The target is a HEAT repeat protein from Catenibacillus scindens.

Target sequence: MSKLDKVQKVVHKGKVHELVKLTQDKEEEIRMAAVSGLGEVGGDDGFNALIALLESEDEEIKIAAVKALAIVNNDHAETHLRYLMEHDSNPKIQEAIRKSLSILSKSSH

Starting nanobody, numbered sequentially along its chain: QVQLQESGGGLVQAGGSLRLSCAASGSITDIAAMTWYRQAPGKQREWVATMYKDGGTVYASSVEGRFTLSRDNAKNTVYLQMNSLKPEDTAVYYCNLYLRATHYWGQGTQVTVSS

This is the structural model for those sequences.
Amino acid sequence: MSKLDKVQKVVHKGKVHELVKLTQDKEEEIRMAAVSGLGEVGGDDGFNALIALLESEDEEIKIAAVKALAIVNNDHAETHLRYLMEHDSNPKIQEAIRKSLSILSKSSH
Amino acid sequence: QVQLQESGGGLVQAGGSLRLSCAASGSITDIAAMTWYRQAPGKQREWVATMYKDGGTVYASSVEGRFTLSRDNAKNTVYLQMNSLKPEDTAVYYCNLYLRATHYWGQGTQVTVSS
Repeated sequence: MSKLDKVQKVVHKGKVHELVKLTQDKEEEIRMAAVSGLGEVGGDDGFNALIALLESEDEEIKIAAVKALAIVNNDHAETHLRYLMEHDSNPKIQEAIRKSLSILSKSSH
Repeated sequence: QVQLQESGGGLVQAGGSLRLSCAASGSITDIAAMTWYRQAPGKQREWVATMYKDGGTVYASSVEGRFTLSRDNAKNTVYLQMNSLKPEDTAVYYCNLYLRATHYWGQGTQVTVSS
């Protein structure tokens, strides 16, 4: 069984704390899957973990957190993404935010 | 190891003000975002406001304009100034800190706003 399969099992069981640990895994593929998993599981702890990851110095982690915020069923994700859009000038981050905000505007009022 | 302690709750009449404190113990050099949540009886816990590591603040639409975050770095404390309080603000208020991939939650402080 692959390590990615293990991540998916952790997501299905809703083990947010295990996913948080996996965001620091040595393999990039595992880190990205764990961040996406936080969005799938959600809840306050999943949402808070994603908010913290928006301050990551790792560009790819930050992009993954931005994408995960578009799927984390939480009404306040848009507020954090708009803040980041105004305070992070990186074009890749800006593009990811626009995509996520577009998704969120279609699903929320 | 970080420990969080909320304080400043109490009973207040509608239109009144309270200031909540969230004091962090332990190492403070890496404090990332501090977030306030609240939970009224029988309801889901809801996000209230976040102060980012750089001092930037964001608020839930239900409290924006009435609540203000500030901090005292020397005391490792974030404050939530709550003005123009309404009965619907009645809840247990929790602070949360996410640091080095670990969540820390306080025990909560009760805010009761009477009409």

All structures and outcomes here are computed predictions, not experimental measurements.

The first candidate carries Y52D in the binder's CDR2, where tyrosine lies against target E55 and Y83 and hydrogen-bonds to target H80. Compared with the starting design, our reference, it is predicted to be severely damaging. No reliable binding mode emerges, probably because aspartate gives up the ring and brings negative charge near E55.

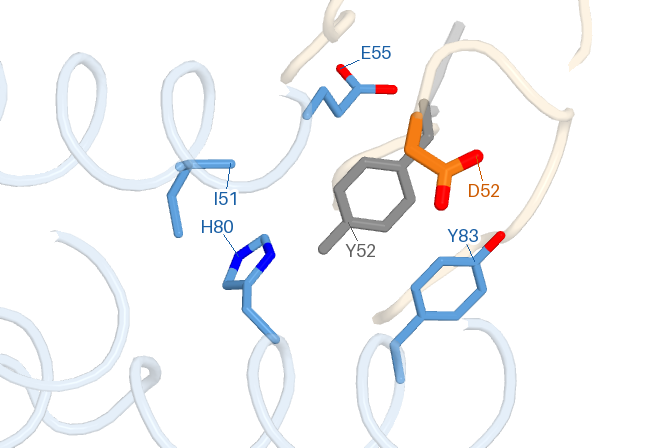
Y52D overlaid on the reference pose, with the old side chain gray, the new one orange, and target I51, E55, H80 and Y83 blue. In every panel, a dashed line is a polar contact in that particular model; the text follows the consensus of the predictions, so the two can differ.

Next come T50N, N96Q and Y98V. Binder T50 touches target H80, N96 grazes target N48, and Y98 covers target V20, A49 and A52. The set is expected to reduce affinity sharply. Its placement is uncertain; valine may be too small for the patch that tyrosine covers.

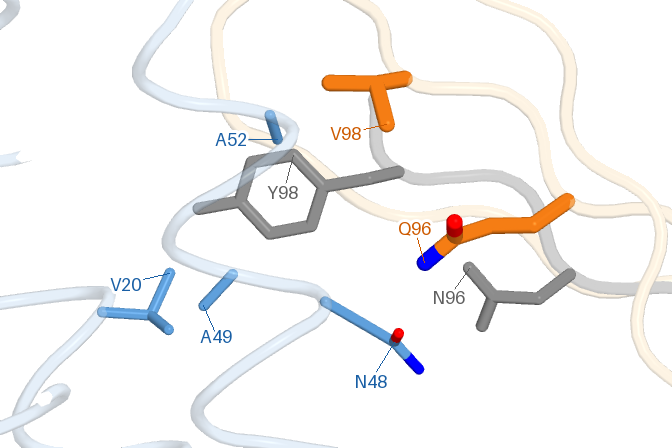
Y98V and N96Q beside target V20, N48, A49 and A52.

M34L changes a CDR1 residue with no stable target contact. It is predicted to be harmless but brings no gain, so the reference stays. Leucine makes no lasting contact either, which likely explains the indifference.

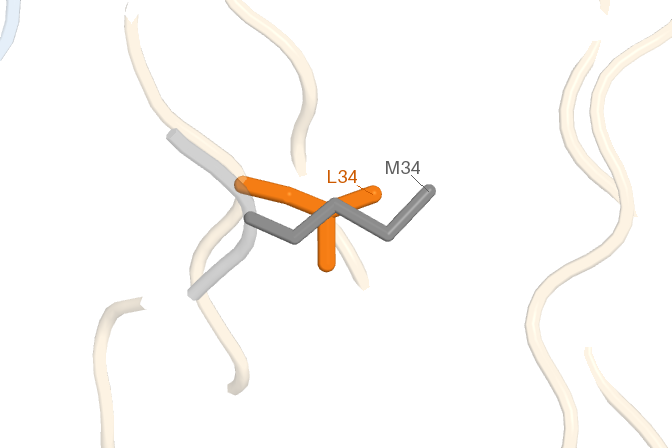
M34L, with no target residue near enough to draw.

Another candidate combines A32L, Y52W and T57S. Binder A32 and T57 only brush target E55 and Y83 respectively, while Y52 rests against both. This is predicted to be very harmful. No dependable complex appears, perhaps because tryptophan is too bulky to reproduce tyrosine's fit.

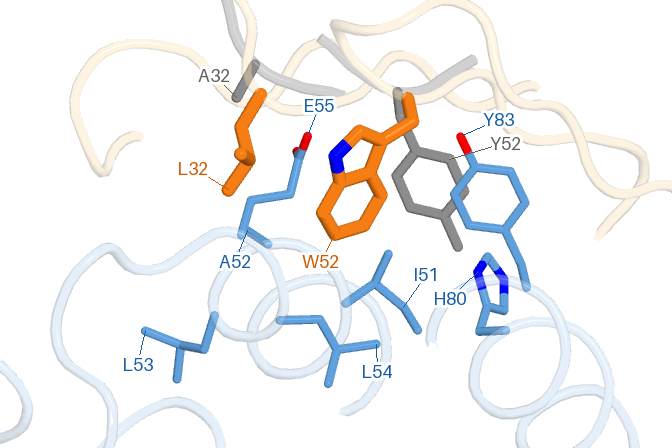
Y52W and A32L overlaid on the reference pose, near target I51, E55, H80 and Y83.

V58I lengthens a CDR2 side chain that leans on target Y83. Affinity is expected to fall. The binding mode becomes uncertain, suggesting little room for even one extra carbon.

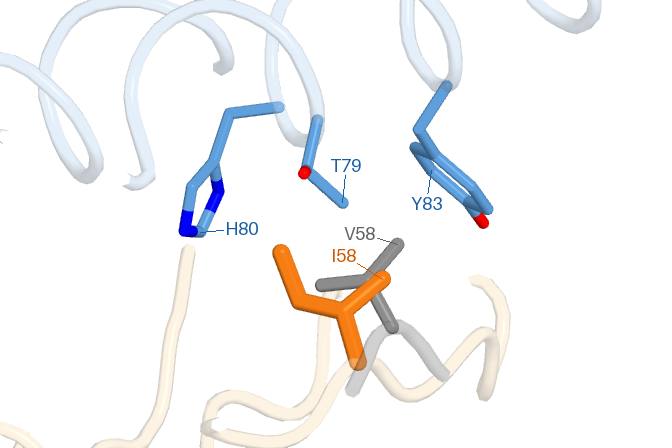
V58I beside target T79, H80 and Y83.

Y52V, Y59W and Y98D replace three binder tyrosines: one bonded to target H80, one skimming T79, and one covering V20, A49 and A52. Together they are predicted to be highly damaging. The binder finds no convincing position, plausibly because two packing rings vanish and a charge faces a nonpolar patch.

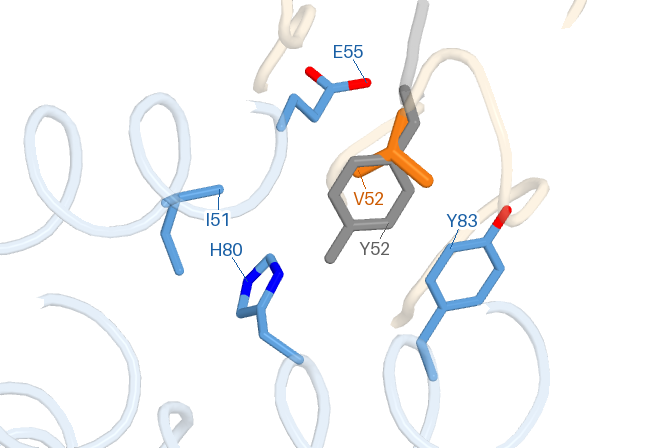
Y52V overlaid on the reference pose, near target I51, E55, H80 and Y83.

V58D, Y98R and H103R introduce charges. Binder V58 meets target Y83, Y98 covers the nonpolar patch, and H103 contacts target D45, N48 and A49, hydrogen-bonding to the D45 backbone. The combination is expected to reduce affinity greatly. Its contacts are unresolved, but burying charged groups could be costly.

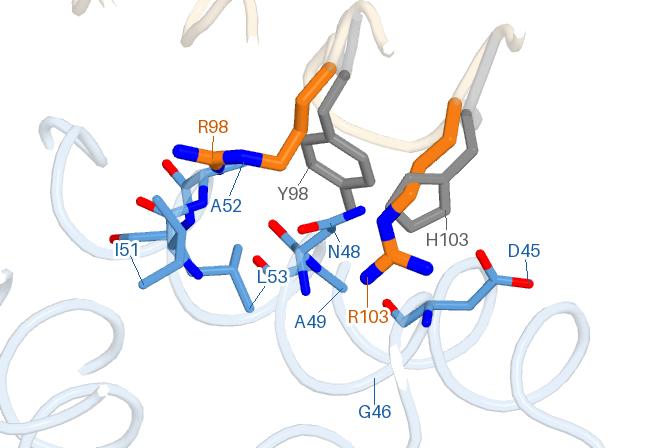
H103R and Y98R overlaid on the reference pose, near target D45, N48, A49 and A52.

Within CDR2, Y52T, D54L and G56D surround target Y83, which Y52 packs against, D54 hydrogen-bonds to and G56 scarcely reaches. This candidate is predicted to be strongly harmful. No clear arrangement results, possibly reflecting the loss of both the ring and the hydrogen-bonding groups.

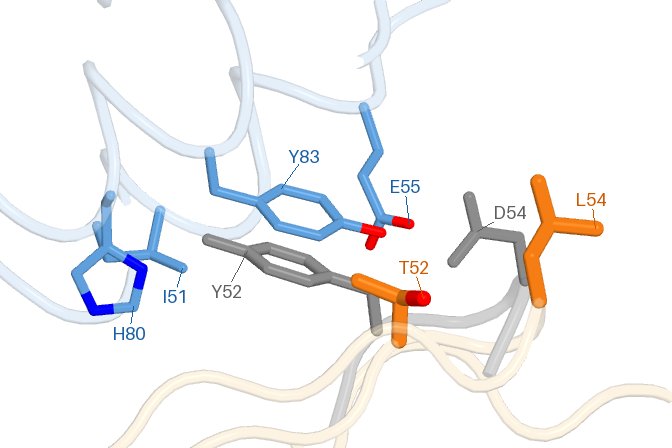
Y52T and D54L overlaid on the reference pose, near target I51, E55, H80 and Y83.

G56I and A101L enlarge two small binder residues, the first at the edge of target Y83 and the second against target V20. The pair is predicted to be damaging. Placement is again unreliable; added bulk or lost glycine flexibility might be responsible.

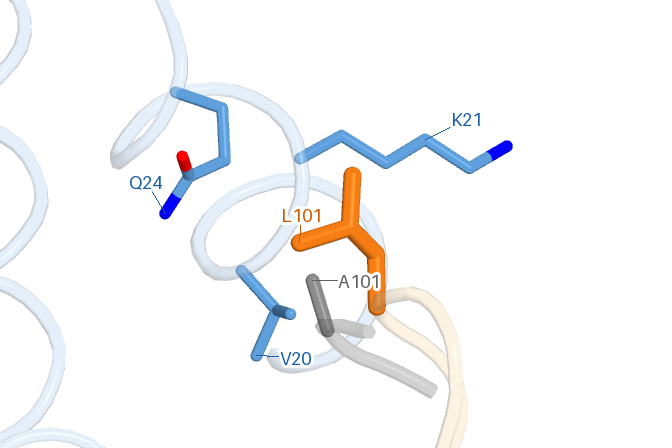
A101L beside target V20, K21 and Q24.

A33L alters a CDR1 alanine that only grazes target E55. It is expected to enhance affinity greatly, and this candidate becomes the reference. Leucine reaches target N48, I51 and A52, apparently filling unused space. That seems to outweigh losses elsewhere: binder Y37 stops packing against target N48, W47 leaves target H80, and D54 loses its hydrogen bond to target Y83.

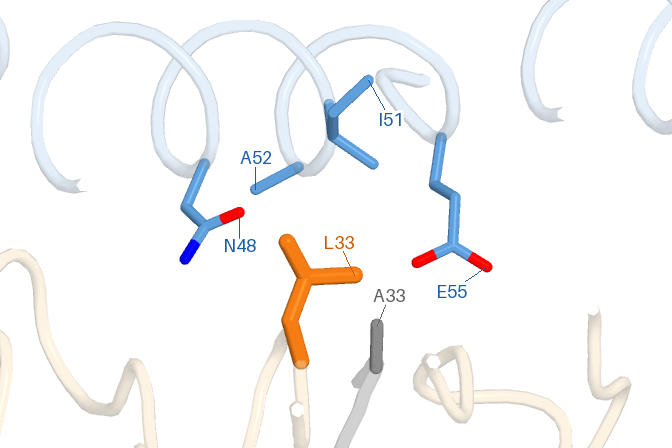
A33L beside target N48, I51, A52 and E55.

On this background come T35N and Y52F. Binder T35 lightly touches target N48, while Y52 now contacts target I51, E55 and Y83 and still bonds to H80. The replacements are predicted to be very damaging. No trustworthy pose remains. Phenylalanine lacks the hydroxyl for that bond, a plausible cause, although T35N may contribute.

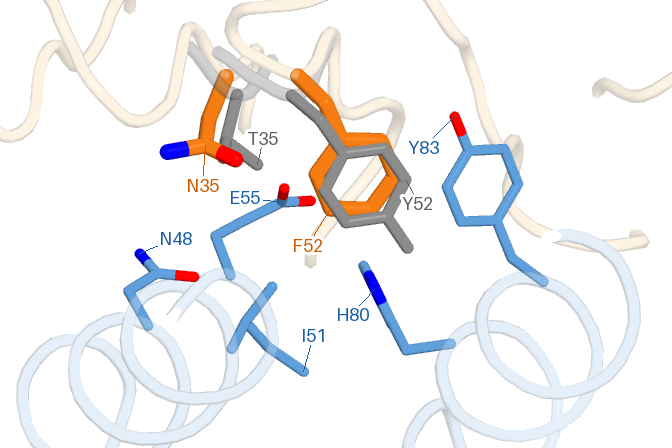
Y52F and T35N beside target N48, I51, E55, H80 and Y83.

A101D and H103Q both lie in CDR3. Binder A101 touches target V20 and bonds through its backbone to target H17; H103 rests on target D45 and N48 and bonds to the D45 backbone. The pair is predicted to be highly advantageous and joins A33L in the reference. D101 lies against H17, while Q103 keeps the D45 bond and adds one to N48. Binder Y37 and Y98 also gain packing with N48, and W47 regains target H80. A better polar fit around N48 may explain the gain, though neither replacement is tested alone.

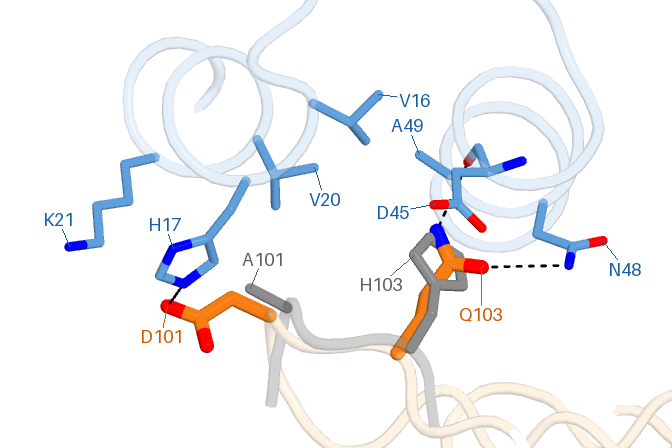
H103Q and A101D beside target H17, V20, D45 and N48.

Y98W enlarges the binder ring that now sits on target N48, A49 and A52. It is expected to reduce affinity. Tryptophan keeps those partners and adds target V20, so the contacts do not explain the loss.

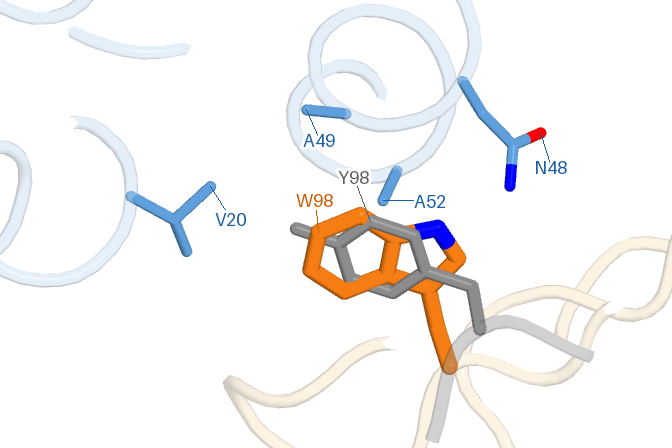
Y98W beside target V20, N48, A49 and A52.

Y52L and Y59L follow. Binder Y52 engages target E55, H80 and Y83, whereas Y59 hardly reaches target T79. The change is predicted to be severely harmful. The binder adopts a different pose, with L52 on target Q24 and L59 brushing target N48, suggesting that the tyrosines help set its orientation.

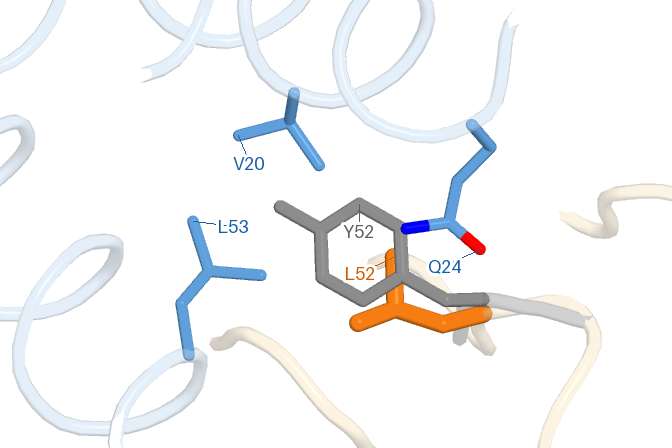
Y52L with the old binder overlaid on the new pose, near target V20, Q24 and L53.

Y52E, Y98F and D101L alter the binder residues facing target H80, the N48/A49/A52 patch and H17, respectively. A large drop in affinity is expected. The new contacts cannot be assigned with confidence; repulsion between binder E52 and target E55 is one possible cause.

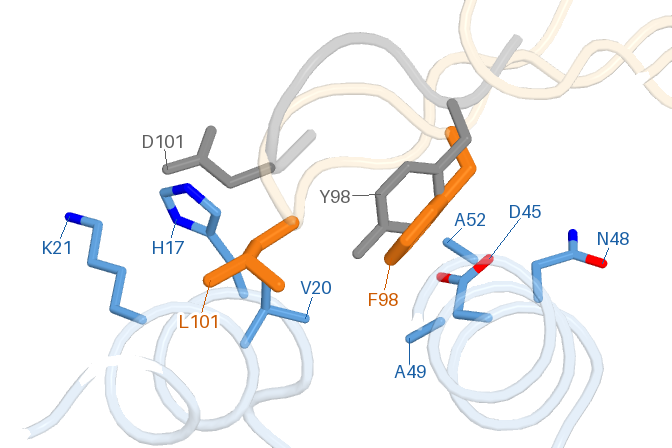
Y98F and D101L overlaid on the reference pose, near target H17, V20, N48, A49 and A52.

Another candidate joins M34L, T35H and K53N. Binder M34 has no stable contact, T35 skims target N48, and the K53 backbone bonds to target E55. The set is predicted to be helpful and is kept. H35 packs against target N48 and I51, N53 preserves the backbone bond, and L34 still lacks a steady partner. Since M34L alone was neutral earlier, histidine's packing is a plausible explanation, but K53N cannot be excluded.

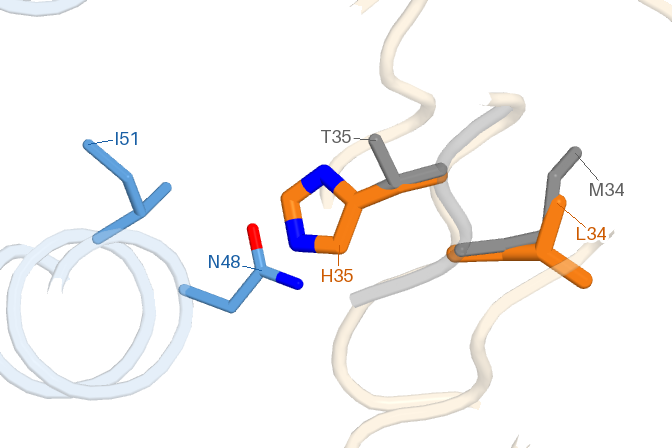
T35H and M34L beside target N48 and I51.

The best design overall carries A33L, M34L, T35H, K53N, A101D and H103Q. Its interface is confidently modelled, and together these replacements are expected to enhance affinity greatly over the start.

Final sequence: QVQLQESGGGLVQAGGSLRLSCAASGSITDIALLHWYRQAPGKQREWVATMYNDGGTVYASSVEGRFTLSRDNAKNTVYLQMNSLKPEDTAVYYCNLYLRDTQYWGQGTQVTVSS

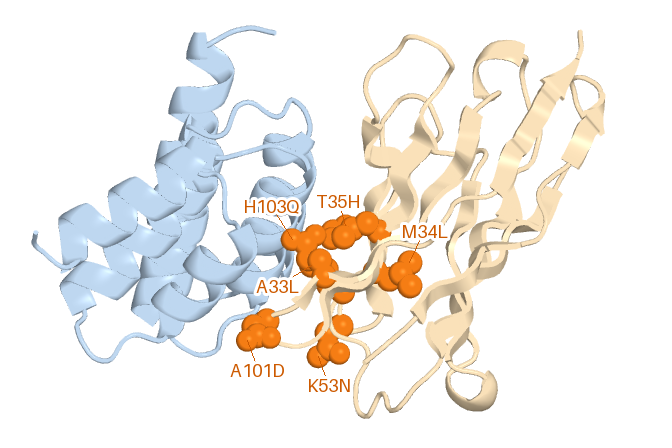
The whole final complex, with the target pale blue, the binder pale orange and side chains that differ from the start as orange spheres.

For this target, the predictions favor filling the helical surface at N48, I51 and A52, with leucine at binder position 33 and, less certainly, histidine at 35. They favor tyrosine at binder 52, bonding to target H80 and packing against Y83, and at 98, covering target N48, A49 and A52. Binder W47, T50, D54 and a compact V58 complete the contacts along the target helix from H76 to Y83.

Polar partners suit the rest. Framework Y37, R45 and W105 engage target D44, D45 and N48, including a salt bridge from R45 to D44, though none is varied here. Binder Q103 and D101 are favored as a pair, with glutamine linking target D45 and N48, while the backbones of binder 53 and 101 bond to target E55 and H17.

The predictions argue against replacing either key tyrosine, even with another aromatic residue, and against enlarging binder V58. Leucine at 101 and arginine at 103 also look unfavorable, although that evidence comes only from combined replacements.